# Nanobody substitutions at the surface of HPr

The nanobody covers a mostly helical surface of the phosphocarrier protein HPr from Bacillota, where hydrophobic side chains lie among polar and charged ones.

Target: MVSQKVRVKNPSGLHLRPAGVLCSTALQFKCRVRFTFREATVNAKSVLSVLGACVKEGDEITFECEGEDEDQALATMVKAVEEGLGEEQKN

Starting nanobody: QLQLVESGGGLVQAGGSMRLSCAASGFTILGYAGWHRQAPGKQRELVAKILVSSTYYDDSVKGRFTISRDNTKNTVYLQMNSLKVEDTAVYYCAAHGVAGLTVRYYWGQGTQVTVSS

The predicted pose of the binder on its target:
Amino acid sequence: MVSQKVRVKNPSGLHLRPAGVLCSTALQFKCRVRFTFREATVNAKSVLSVLGACVKEGDEITFECEGEDEDQALATMVKAVEEGLGEEQKN
Amino acid sequence: QLQLVESGGGLVQAGGSMRLSCAASGFTILGYAGWHRQAPGKQRELVAKILVSSTYYDDSVKGRFTISRDNTKNTVYLQMNSLKVEDTAVYYCAAHGVAGLTVRYYWGQGTQVTVSS
């Protein structure tokens, strides 16, 4: 298992569109992809679970990836969040 | 209503170039989009995919094909250079979009690419 913290910068947090991008990204990997937030563990491959975590702008989440492609998955998930999950980010 | 529409296919000579476009209508393309192709008598195969900013290419097209996306136009592209007769196929776009509270996988209708010698 590998893990890494990342801060969500989306102005409205992980609302439907960025939650969908996060989920779509996670679904490309064979390993288990989850994140922890406020001591809850969230299945990153479920849009409903991601929305239910109510992650807001500035919140920090910790990805956890476990399986065959865990290193690739972790790097990709963190990069996706840092890049704004499909929303334009200006500096 | 909810559909992917490919364009840009047609006839091209071997060694030539062609650019395919895939636009989503009625939904926003999420993190995943890709191009598949199906040659006569063969199974549909993945050619290229883009996952946010990361790309993957089948070995048969590496160095010749480039996948890209423009999120402001909700569109995915496949630039095909140095085309070979064996690249002849129907090319299909695929992408994830949100339907209700689930991520769904959408396919286009396909566009014919014919490479003549």

All structures and binding effects here are computed, not measured. Numbering runs sequentially along each chain, without an antibody scheme, and residues belong to the nanobody unless labelled as the target's. Each mutant is built from the incumbent, the best design so far, and replaces it only if predicted to bind better.

## Tyr32→Phe + Leu51→Arg

Q: In CDR1, Tyr32 touches target Gln28 and makes a backbone hydrogen bond to target Ser24. In CDR2, Leu51 rests against target Thr25, Gln28 and Phe29. Is this pair predicted to improve binding, or is it a liability?

A: It's a predicted liability, with no reliable pose. Arginine's charge may suit the site poorly, but the lost tyrosine hydroxyl could also matter.

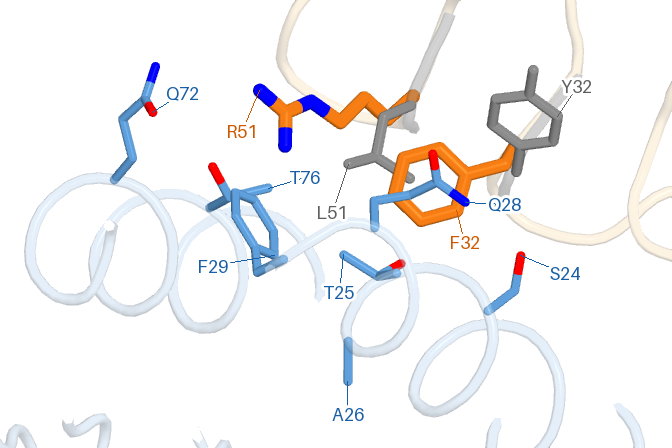
Leu51→Arg + Tyr32→Phe overlaid on the incumbent's pose near target Ser24, Gln28 and Phe29, with old side chains gray, new ones orange and target residues blue. Here and below, any dashes link polar atoms that lie close in one sampled model; the description keeps to bonds found in a majority of the models.

## His96→Leu

Q: His96 in CDR3 hydrogen-bonds to target Ser24 and lies against target Leu27. Would leucine be expected to raise or lower binding?

A: Lower it, most likely. The mutant's placement is uncertain, but leucine cannot make histidine's side-chain hydrogen bond, a plausible cause.

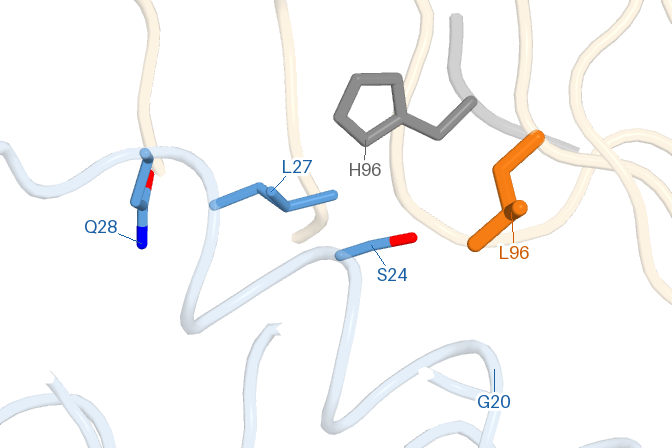
His96→Leu beside target Ser24 and Leu27.

## Lys49→Gln + Val103→Thr

Q: Lys49 in CDR2 grazes target Gln28, while Val103 in CDR3 nestles against target Cys23, Ser24 and Leu27. Is this mutant a stronger predicted binder than the incumbent?

A: No, it is predicted to be weaker, and its contacts are unresolved. Threonine may bring unwelcome polarity to a largely nonpolar patch, though neither substitution is tested alone.

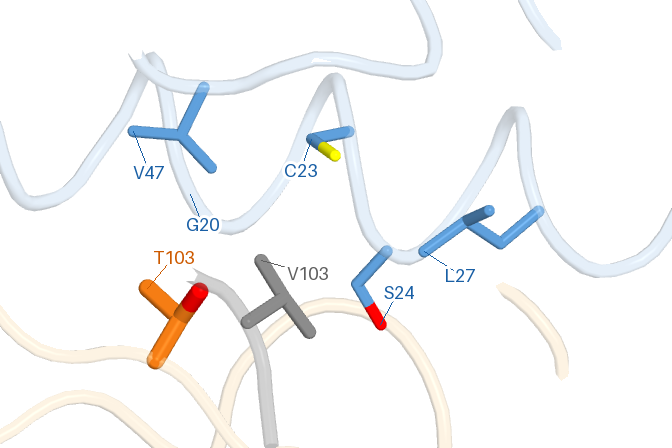
Val103→Thr overlaid on the incumbent's pose near target Cys23, Ser24 and Leu27.

## Leu51→Ile + Gly100→Pro

Q: Leu51 contacts target Thr25, Gln28 and Phe29, and Gly100 in CDR3 brushes target Leu16. Would ordering this mutant be expected to give me a better binder?

A: No, a roughly equivalent one by prediction, so the incumbent stays. Ile51 keeps target Thr25 and Gln28 but loses Phe29, and Pro100 makes no lasting contact. The lost contacts seem dispensable, unless opposing effects cancel.

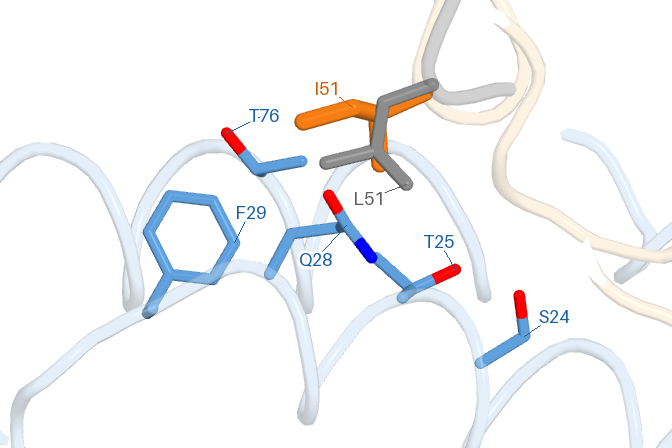
Leu51→Ile near target Thr25, Gln28 and Phe29.

## Ser54→Thr + Leu101→Tyr

Q: Ser54 in CDR2 has no consistent target contact, and Leu101 in CDR3 skims target Val47, Leu48 and Leu51. Does this pair improve modelled binding, or is it a liability?

A: It improves modelled binding, and both substitutions carry forward. Tyr101 settles against target Leu16, Leu48 and Leu51, while Thr54 grazes target Thr76 and Lys79. The nanobody's own Leu51 loses target Thr25. The larger aromatic ring plausibly covers the leucine patch better, although Thr54 may contribute.

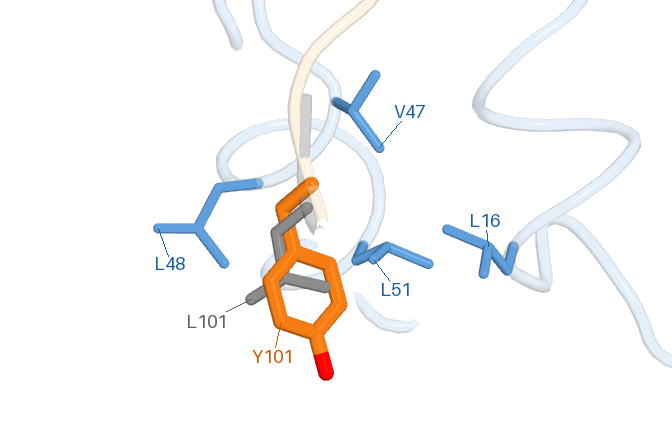
Leu101→Tyr beside target Leu16, Val47, Leu48 and Leu51.

## Tyr56→Thr + His96→Met

Q: Tyr56 in CDR2 has no stable target partner, while His96 hydrogen-bonds to target Ser24 and touches target Leu27. Should these substitutions raise or lower binding?

A: Lower it, most likely. No dependable pose emerges. Methionine, like leucine, lacks histidine's polar ring nitrogens, which may explain the result, though losing Tyr56 could count too.

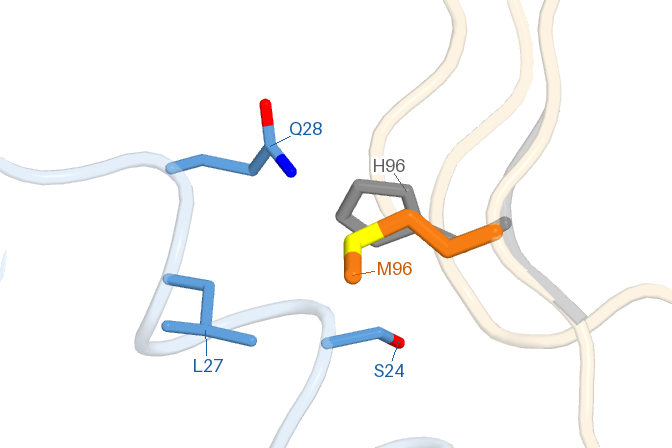
His96→Met near target Ser24, Leu27 and Gln28.

## Val103→Trp

Q: Val103 now sits against target Cys23 and Leu27. Is the tryptophan mutant predicted to bind more strongly?

A: No, it is predicted to be far weaker. Its position cannot be established, but the bulky indole probably does not fit against the target helix.

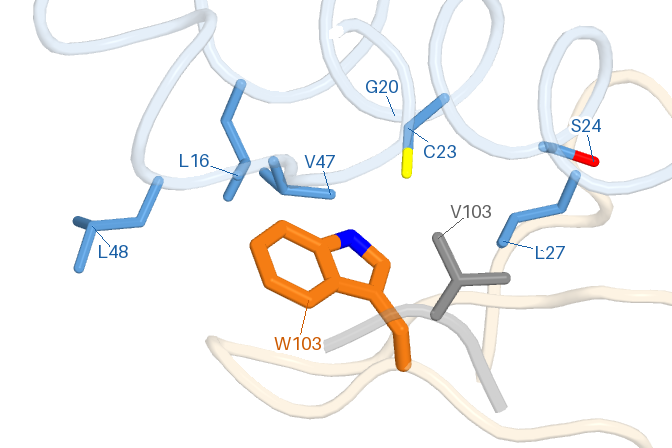
Val103→Trp overlaid on the incumbent's pose near target Gly20, Cys23 and Leu27.

## Gly31→Ser + Val103→Thr

Q: Gly31 in CDR1 makes a backbone hydrogen bond to target Ser24, and Val103 touches target Cys23 and Leu27. Would ordering this pair likely give me a better binder?

A: No, a worse one by prediction, with uncertain geometry. Thr103 appears in a second unfavorable pair, casting suspicion on its hydroxyl, but serine might also crowd the backbone bond.

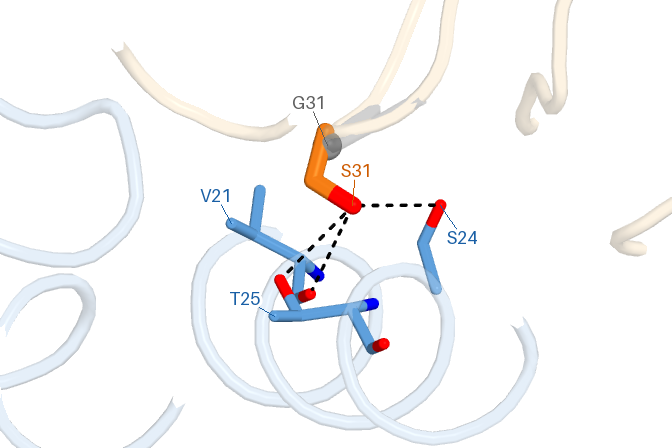
Gly31→Ser beside target Val21, Ser24 and Thr25.

## Tyr32→Gln + Tyr101→Ser

Q: Tyr32 meets target Gln28 and bonds through its backbone to target Ser24. Tyr101 covers target Leu16, Leu48 and Leu51. Is replacing both a predicted improvement or a liability?

A: It's a severe predicted liability. No trustworthy pose is available, but removing both rings probably sacrifices packing at separate parts of the interface.

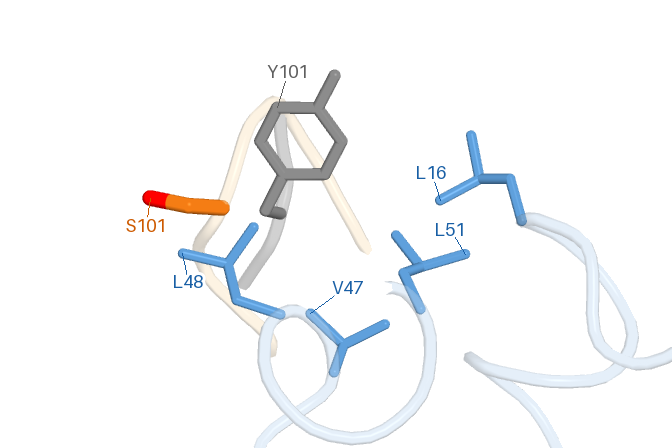
Tyr101→Ser near target Leu16, Leu48 and Leu51.

## Tyr105→Pro

Q: Tyr105 in CDR3 makes no sustained contact with the target. Would proline be expected to raise or lower binding?

A: Raise it, most likely, and by a lot, so this mutant becomes the incumbent. Pro105 has no regular target partner either, so contacts do not explain the gain. Proline's restricted backbone may hold CDR3 in a suitable shape.

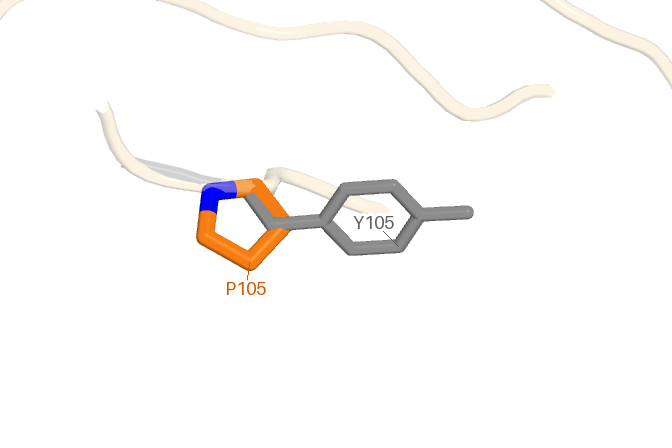
Tyr105→Pro, with no target residue close enough to draw.

## Lys49→Asp + Val103→Ala

Q: Lys49 lightly touches target Gln28, and Val103 contacts target Cys23, Ser24 and Leu27. Is this mutant a stronger computed binder?

A: No, it is computed to be much weaker, with no clear binding arrangement. Alanine may leave the patch underfilled, and the charge reversal at position 49 may add a cost.

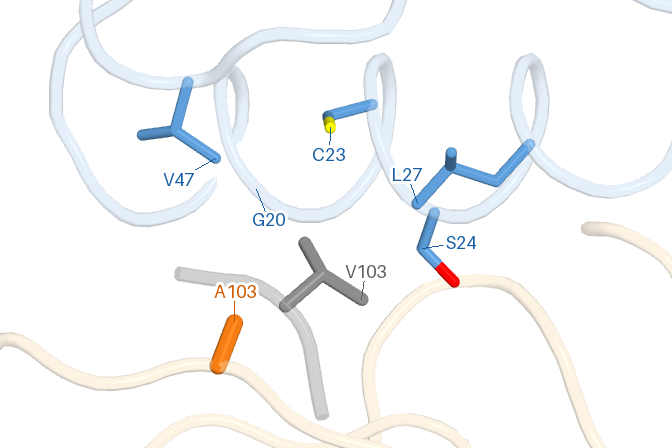
Val103→Ala overlaid on the incumbent's pose near target Cys23, Ser24 and Leu27.

## Thr28→Tyr + Gly31→Ile

Q: Thr28 in CDR1 just reaches target Arg17, and the Gly31 backbone bonds to target Ser24. Should I expect a better binder from ordering this pair?

A: No, expect a far worse one. Its contacts cannot be assigned reliably, but either larger side chain could obstruct CDR1's close approach to the helix.

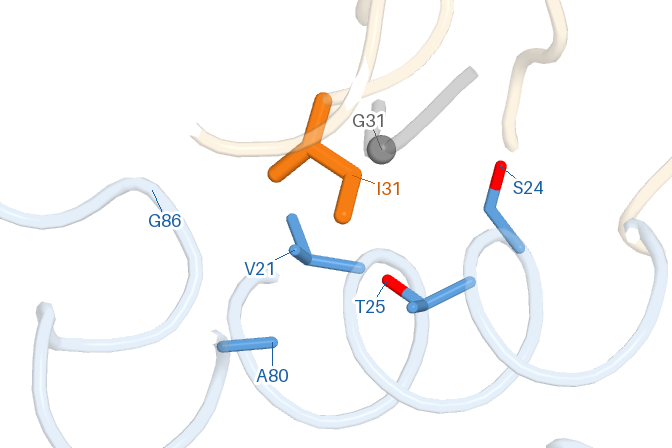
Gly31→Ile near target Val21, Ser24 and Thr25.

## Gly31→Val + Thr54→Lys

Q: Gly31 hydrogen-bonds to target Ser24, while Thr54 brushes target Thr76 and Lys79. Does this pair improve predicted binding, or is it a liability?

A: It's a large predicted liability. Val31 presses against target Val21, Ser24 and Thr25, and Val103 gains target Gly20. However, Tyr32 loses its backbone bond to target Ser24, Tyr101 loses target Leu16, and Lys54 finds no lasting partner. Bulk at position 31 may shift the loops, and target Lys79 may repel the new lysine.

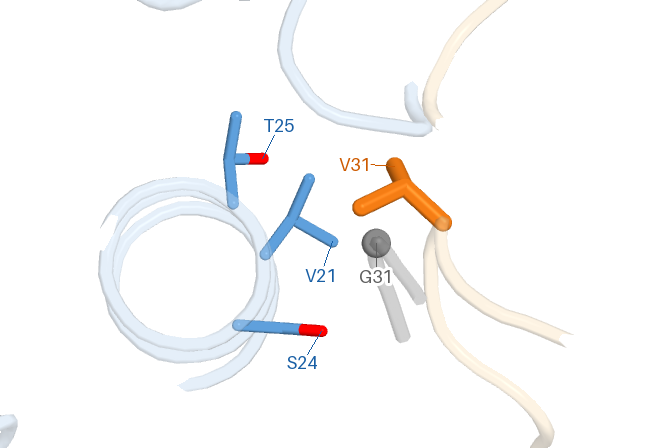
Gly31→Val beside target Val21, Ser24 and Thr25.

## Leu30→Asp

Q: Leu30 in CDR1 lies across target Gly20, Val21 and Ser24. Would aspartate be expected to raise or lower binding?

A: Lower it sharply, most likely. Asp30 forms a salt bridge with target Arg17 and still touches target Val21, and Val98 gains target Leu16, but Gly31 loses its bond to target Ser24. The charge pair apparently cannot repay the lost packing and hydrogen bond.

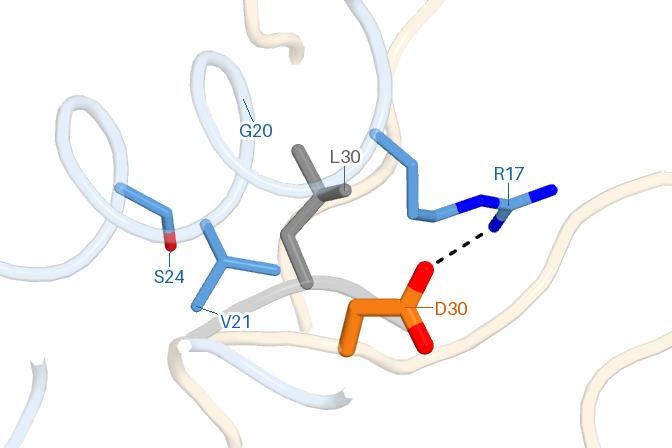
Leu30→Asp near target Arg17, Gly20, Val21 and Ser24.

## Leu30→Tyr

Q: Tyrosine replaces the same leucine over target Gly20, Val21 and Ser24. Is this mutant a stronger predicted binder?

A: No, its predicted binding is far weaker. Tyr30 contacts target Arg17, Gly20 and Val21, but Gly31 again loses its bond, and the nanobody's Leu51 loses target Phe29 and Thr76. Both replacements suggest that leucine's size and shape keep CDR1 seated.

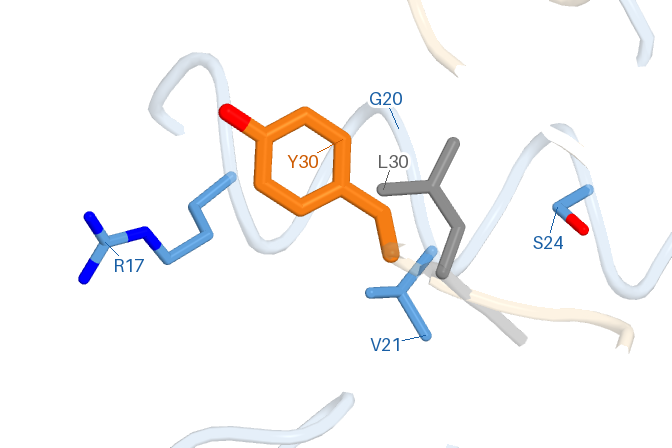
Leu30→Tyr near target Arg17, Gly20, Val21 and Ser24.

## Ala99→Val + Val103→Ile

Q: Ala99 in CDR3 has no persistent target contact, and Val103 meets target Cys23, Ser24 and Leu27. Would ordering this mutant likely give me a better binder?

A: Yes, a better one by prediction, and both substitutions are kept. Ile103 retains target Cys23 and Leu27, trading target Ser24 for Gly20 and Val47. Val99 gains no steady partner. A slightly longer aliphatic side chain probably fills the patch better, though Val99 could help indirectly.

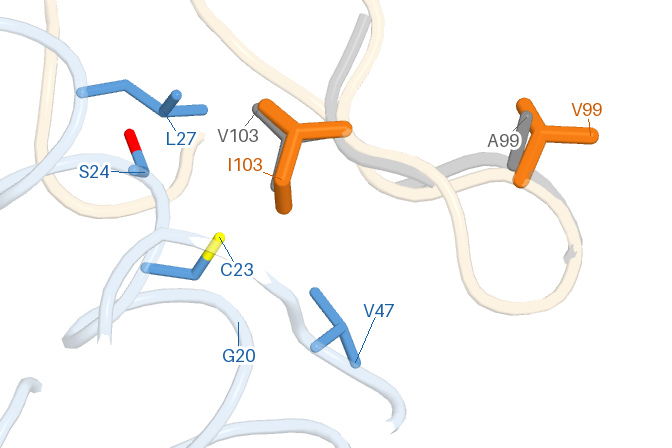
Val103→Ile + Ala99→Val with target Gly20, Cys23, Leu27 and Val47.

## What HPr wants from a binder

The best design of the series carries Ser54→Thr + Ala99→Val + Leu101→Tyr + Val103→Ile + Tyr105→Pro. It is predicted to bind far better than the start, with a confidently modelled interface.

Final nanobody: QLQLVESGGGLVQAGGSMRLSCAASGFTILGYAGWHRQAPGKQRELVAKILVSTTYYDDSVKGRFTISRDNTKNTVYLQMNSLKVEDTAVYYCAAHGVVGYTIRPYWGQGTQVTVSS

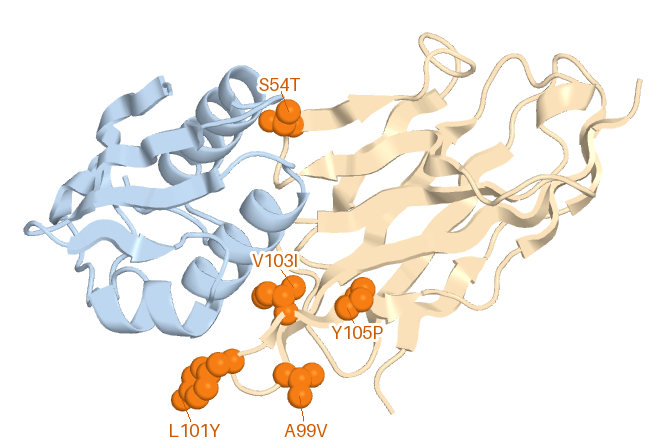
The final complex, with the target pale blue, the nanobody pale orange and side chains that differ from the start as orange spheres.

The predictions favor hydrogen bonds to target Ser24 from His96 and the backbones of Gly31 and Tyr32, flanked by well-fitted nonpolar side chains. That means leucine at position 30 over target Gly20 and Val21, a medium aliphatic residue at 103 against target Cys23 and Leu27, and probably an aromatic ring at 101 on the target's leucine patch. Proline is strongly favored at 105, away from direct contact.

In the final model, CDR2 adds packing through Leu51 and Val52, while Lys49, Ser53 and Tyr56 hydrogen-bond to target Gln28, Glu83 and Thr76, respectively.

The predictions argue against aspartate or tyrosine at 30, nonpolar replacements for His96, and tryptophan at 103. On the less direct evidence of paired substitutions, they also favor keeping glycine at 31 and avoiding small or polar residues at 103.